Engineer: A phenylalanine sits amid a largely helical site on our target, UPF0291 protein YlaC from Lactococcus lactis subsp. lactis.

The target sequence is: MAITNEQVERINELARKKKAEGLSEAELEEQALLRRAYLDSVKANFRSQVETIKVIDEKTGEDVTPDKLKEIQRKNGMRD

The starting 74-residue minibinder is: FSEKILKIFELVEEIALKKVEKRLGSKSPIEVTEEAFEEAFEEALKKIPVSPSERSIAKRDFSIILNRLKKALS

Modelled complex:
Amino acid sequence: MAITNEQVERINELARKKKAEGLSEAELEEQALLRRAYLDSVKANFRSQVETIKVIDEKTGEDVTPDKLKEIQRKNGMRD
Amino acid sequence: FSEKILKIFELVEEIALKKVEKRLGSKSPIEVTEEAFEEAFEEALKKIPVSPSERSIAKRDFSIILNRLKKALS
């Protein structure tokens, strides 16, 4: 699930409110869901970026991308 | 080296997500995330030793990935 800018802002709002006055049970449940959604978004996005990277040997110019990643990139149309 | 860089990034993910989970709410989520991943990268390299040239390649690729991650989350 992709997290929106509104959801990111709500995470900050709930953290501030928790410090200032505490959160209701509903707000605690909302906070837990938003934190999970954010963590899931980070994990998915990081994995996606890792899968698209091409590893180039600086000295030789050789493409030394791991074979596992080359396979993924071929399936995704990012590599011949 | 090519299998090593994949193991490095897998370890970075593991360490960084634990740090984000602990720190989320203390300041902006993007700041928490950036700091967590930067710390995780250095910690991963302590656990998976690399040559100076391997480190340079890994750092360059990590920087690209982190910048793209930040754009995706903003």

Analyst: Every structure and binding outcome here is computed from a modelled interface, not measured.

Engineer: The first design changes binder Leu6 to Ile, Val12 to Tyr and Ile30 to Met. Leu6 rests against target Pro66, Lys68 and Leu69; the others graze target Phe46 and Tyr38, respectively. Is it predicted to bind better?

Analyst: No, predicted worse. Tyr12 meets target Phe46, but Ile6 trades its partners for target Lys54. Losing the Pro66 patch may be the cost.

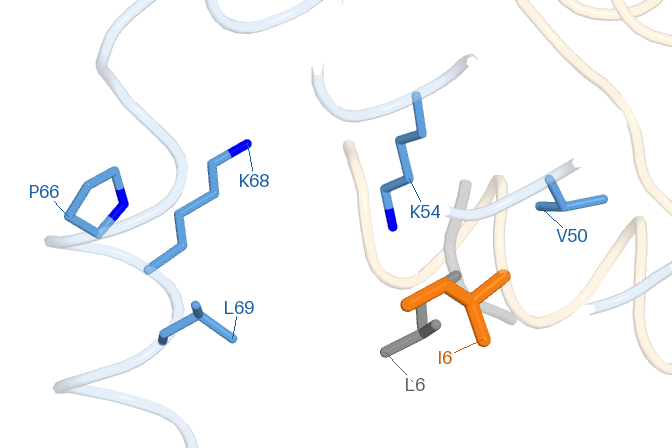
Leu6 to Ile near target Lys54 and Pro66, with the old side chain gray, the new orange and target residues blue. In every panel, a dashed line is a polar contact in that particular model; the text follows the consensus of the predictions, so the two can differ.

Engineer: Take Val12 to Ile, Val20 to Leu and Arg68 to Lys. Val20 contacts target Tyr38 and Leu39, and Arg68 target Gln49. Does this bind more tightly than the start?

Analyst: No, predicted binding is essentially unchanged. Leu20 reaches target Val42 while binder Leu17 loses it, perhaps an even trade.

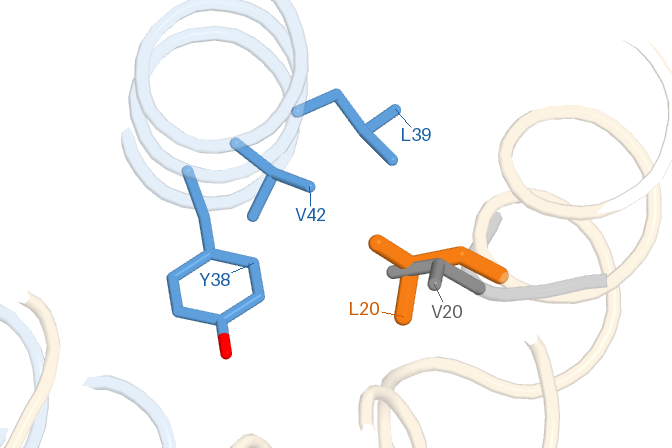
Val20 to Leu beside target Tyr38, Leu39 and Val42.

Engineer: What is the impact of Lys19 to Val, Glu31 to Ile, Lys59 to Arg and Arg68 to Lys? Only Arg68 has a steady partner, target Gln49.

Analyst: Negligible, the predictions suggest. Lysine keeps that contact, and the other three stay off the interface.

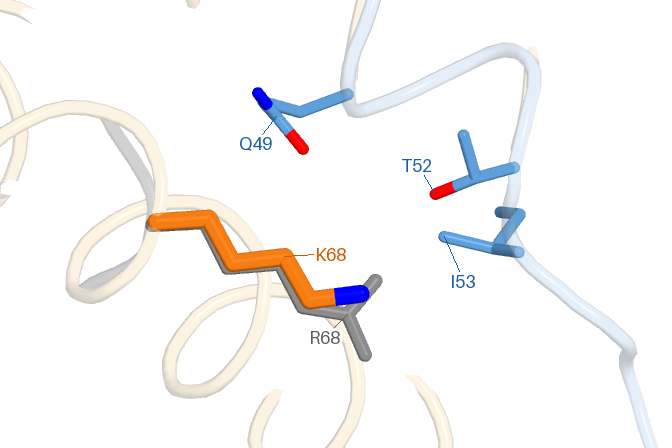
Arg68 to Lys near target Gln49.

Engineer: Next are Val20 to Leu, Thr33 to Ser and Phe37 to Ile. Thr33 hydrogen-bonds to target Tyr38 and touches Val42; Phe37 leans on target Val42 and Phe46. True or false: binding weakens.

Analyst: False; modelled binding barely shifts. Ser33 keeps the hydrogen bond, and Leu20 reaching Val42 may offset the looser packing of Ser33 and Ile37.

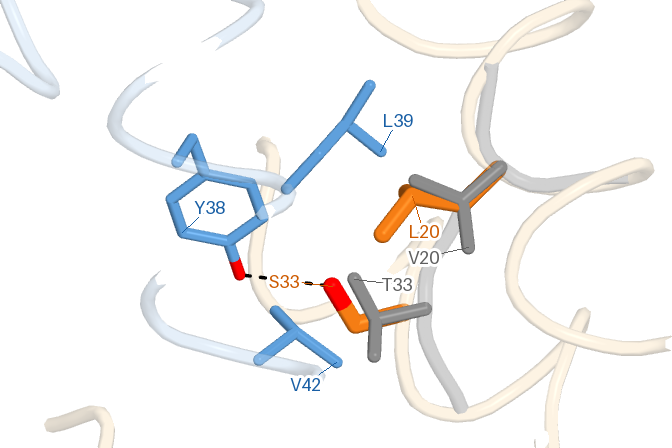
Val20 to Leu and Thr33 to Ser around target Tyr38 and Val42.

Engineer: Does binding rise after Phe1 to Glu, Val20 to Trp and Ala72 to His? Phe1 brushes target Val55, and Ala72 target Asn45.

Analyst: No, it is predicted to fall. Trp20 adds target Arg35 and His72 hydrogen-bonds to target Ser41, but Glu1 sits near target Asp57. Like-charge repulsion may contribute.

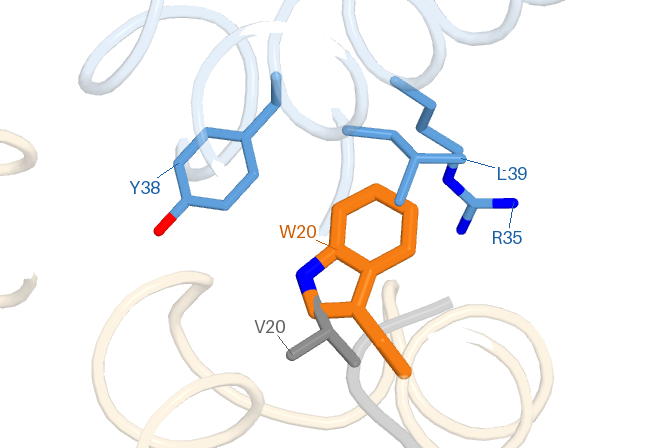
Val20 to Trp beside target Arg35, Tyr38 and Leu39.

Engineer: Consider Glu3 to Ala, Leu17 to Asp, Ser56 to His and Ile65 to Trp. On the target, Glu3 has no steady partner, Leu17 covers Val42 and Lys43, Ser56 hydrogen-bonds to Glu58, and Ile65 meets Phe46, Gln49 and Val50. Is this a better binder?

Analyst: No, predicted worse, and the binder shifts position. Asp17 forms salt bridges with target Arg36 and Lys43 but leaves Val42; Trp65 loses Val50, and His56 loses Glu58. Charge and bulk plausibly disrupt a close hydrophobic fit.

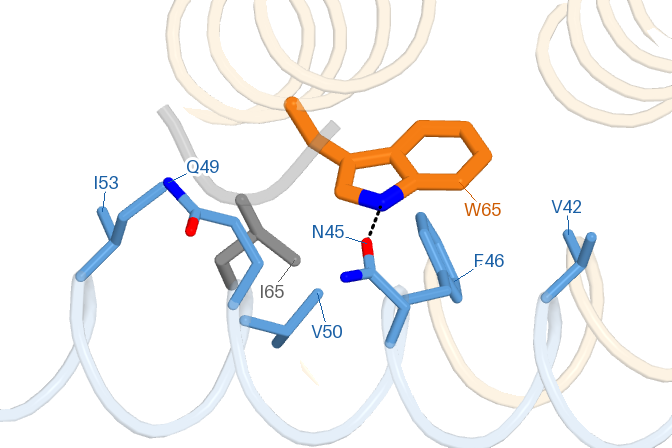
Ile65 to Trp among target Asn45, Phe46 and Val50.

Engineer: Do Phe9 to Val, Gly25 to Asp and Ser74 to His tighten binding? Phe9 contacts target Phe46 and Val50; the others skim target Ala15 and Asn5, respectively.

Analyst: No, computed binding is about the same. Val9 keeps both partners. Asp25 pairs with target Arg35, but binder Leu24 loses its backbone hydrogen bond there, possibly cancelling the gain.

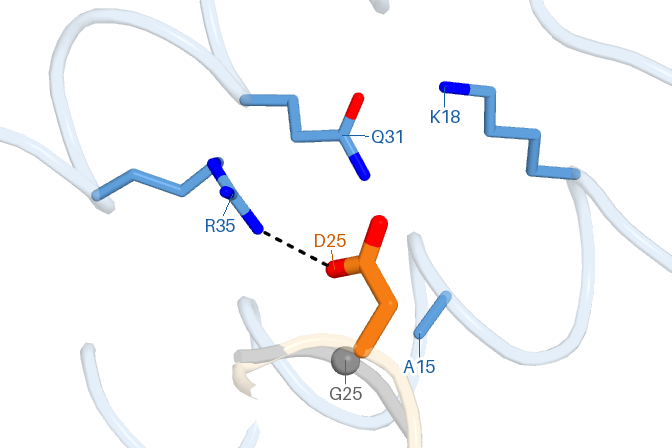
Gly25 to Asp near target Ala15 and Arg35.

Engineer: How would you describe the impact of Phe1 to Ser, Glu42 to Lys and Asp61 to Ile? Asp61 lies against target Ile53, while Glu42 is off the interface.

Analyst: Positive, by prediction, so this becomes the current lead. Ile61 nestles against target Ile53, Val55 and Pro66; Ser1 and Lys42 make no steady contact. That nonpolar patch probably prefers isoleucine to a carboxylate, though the change is never tested alone.

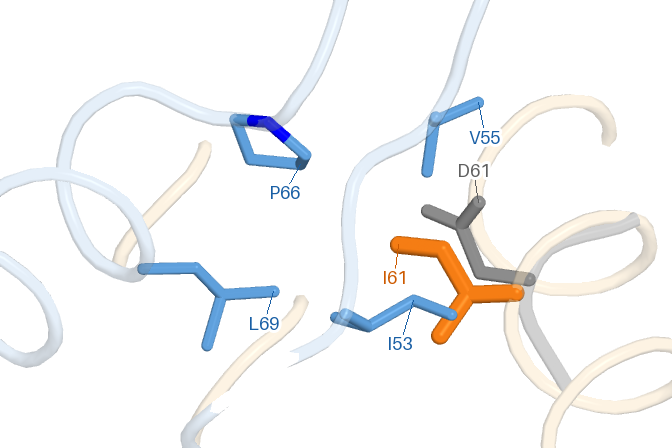
Asp61 to Ile near target Ile53, Val55 and Pro66, with the old binder laid onto the new pose.

Engineer: True or false: changing the current lead's Arg68, against target Gln49, to Asn weakens binding.

Analyst: False; it is predicted to be slightly stronger, and is carried forward. Asn68 keeps the contact and adds a hydrogen bond to Gln49, an amide pairing that may explain the small gain.

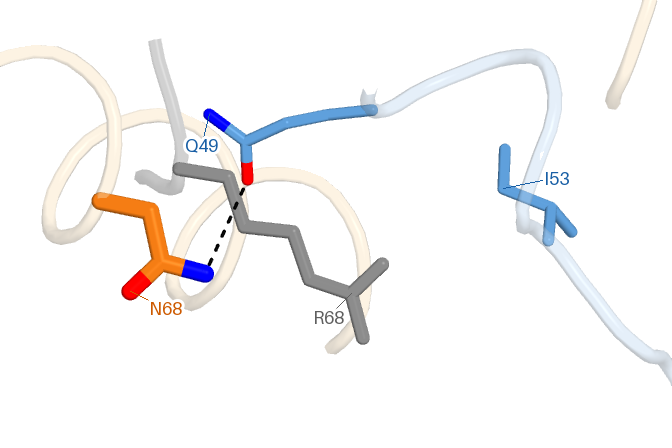
Arg68 to Asn beside target Gln49 and Ile53.

Engineer: Does binding rise with Ser26 to Lys, Glu31 to Ile, Ser63 to Pro and Asn68 to Lys? Besides Asn68, only Ser26 reaches the target, grazing its Lys19.

Analyst: Yes, predicted binding rises slightly, making this the current lead. Binder Lys68 touches Gln49 without the hydrogen bond, so that bond seems dispensable. The other three lack steady partners, and the contacts don't clearly explain the gain.

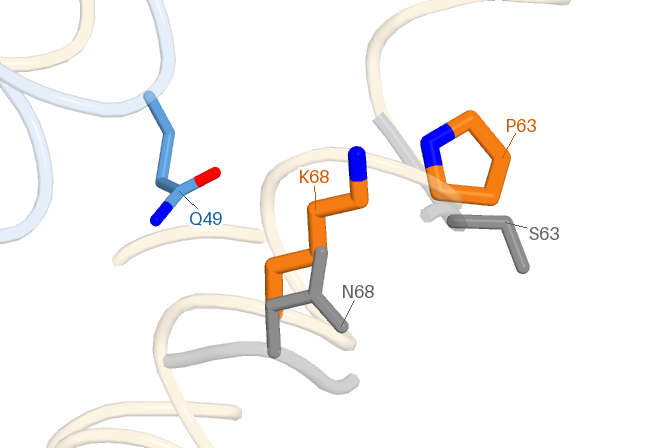
Asn68 to Lys and Ser63 to Pro, with target Gln49.

Engineer: Now Lys7 to Arg, Val20 to Leu, Lys26 to Ser and Lys68 to Arg. Only Val20 and Lys68 have target partners, still Tyr38, Leu39 and Gln49. Is this better?

Analyst: No, predicted worse. Leu20 again adds target Val42, but binder Leu6 loses target Leu69, and binder Phe9 loses target Val50. Those losses may matter; Leu20 also appears in neutral designs, so blame is uncertain.

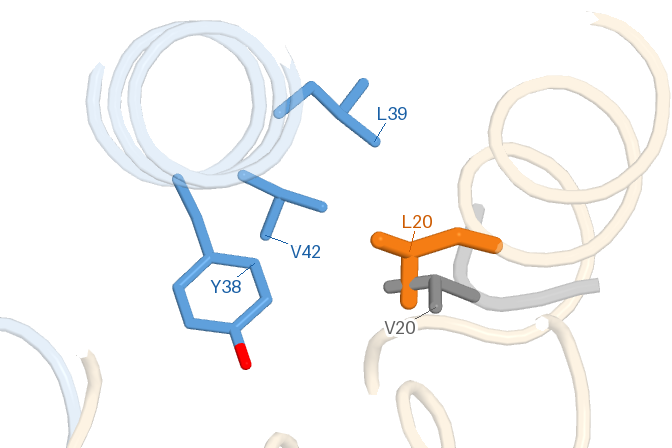
Val20 to Leu against target Tyr38, Leu39 and Val42.

Engineer: Do Ser1 to Met, Glu10 to Asp, Val12 to Ala and Leu17 to Glu tighten binding? Ser1 is free, Glu10 pairs with target Lys68, Val12 meets target Phe46, and Leu17 covers target Val42 and Lys43.

Analyst: No, predicted binding is far weaker. Asp10 switches to target Arg47, Ala12 loses Phe46, and Glu17 exchanges packing for salt bridges with target Arg36 and Lys43. As with Asp17, ion pairs seem a poor substitute for hydrophobic contact.

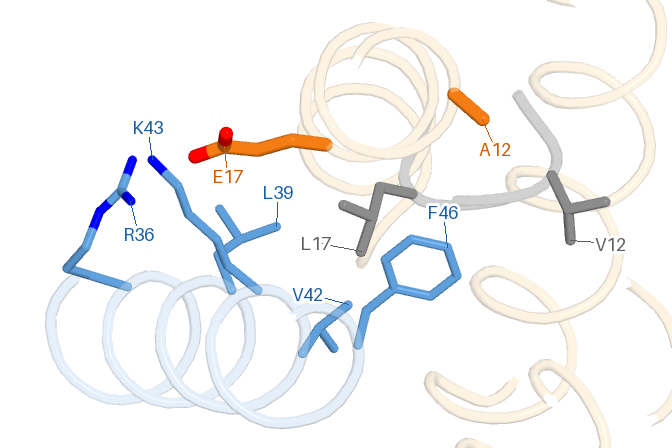
Leu17 to Glu and Val12 to Ala near target Arg36, Val42, Lys43 and Phe46.

Engineer: What is the effect of Ala16 to Gly, Lys42 to Glu, Lys59 to Arg and Lys68 to Arg? Only the last touches the target, at Gln49.

Analyst: Expected to be negligible, so the current lead stays. Arg68 retains Gln49 and the rest remain without partners, which probably explains it.

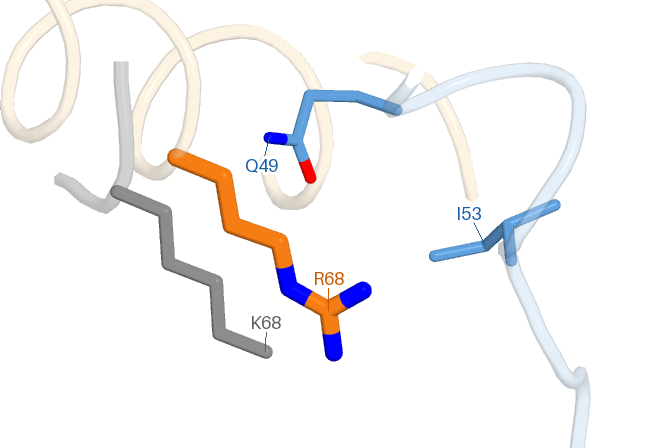
Lys68 to Arg near target Gln49 and Ile53.

Engineer: Take Val12 to Ile, Leu45 to Phe and Val50 to Leu in the binder. Only Val12 has a partner, target Phe46. True or false: binding weakens.

Analyst: False; it is predicted to strengthen slightly, and these changes are kept. Ile12 only grazes Phe46 and the others have no steady target contact, so the interface leaves this unexplained.

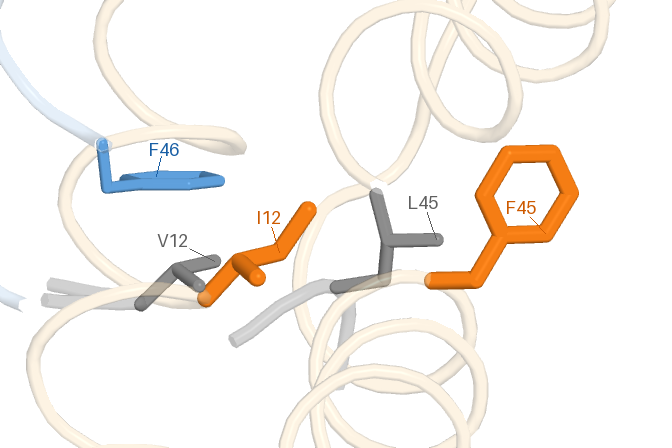
Val12 to Ile and Leu45 to Phe, with target Phe46.

Engineer: Which design is best overall?

Analyst: That one, predicted to bind far better than the start, with moderate confidence in its interface. It carries Ser1, Ile12, Lys26, Ile31, Lys42, Phe45, Leu50, Ile61, Pro63 and Lys68.

Its sequence is: SSEKILKIFELIEEIALKKVEKRLGKKSPIIVTEEAFEEAFKEAFKKIPLSPSERSIAKRIFPIILNKLKKALS

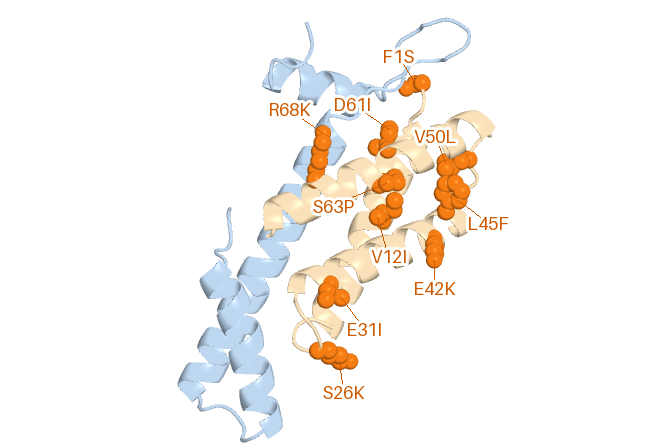
The final complex, target pale blue and binder pale orange, with side chains that differ from the start as orange spheres.

Engineer: What does this target want from a binder?

Analyst: The predictions favor hydrophobic coverage: binder Phe9, Phe37, Ile65 and Leu69 around target Phe46; binder Leu17, Val20 and Leu24 along target Tyr38, Leu39 and Val42; binder Leu6 on target Pro66; and binder Ile61 on target Ile53. Binder Glu13, Thr33 and Arg60 add polar links to target Arg47, Tyr38 and Glu58, respectively, while binder position 68 accepts Asn or Lys.

They disfavor acids at binder positions 1 and 17, tryptophan at 20 or 65, and disturbing Leu6, although each warning comes from changes made in combination.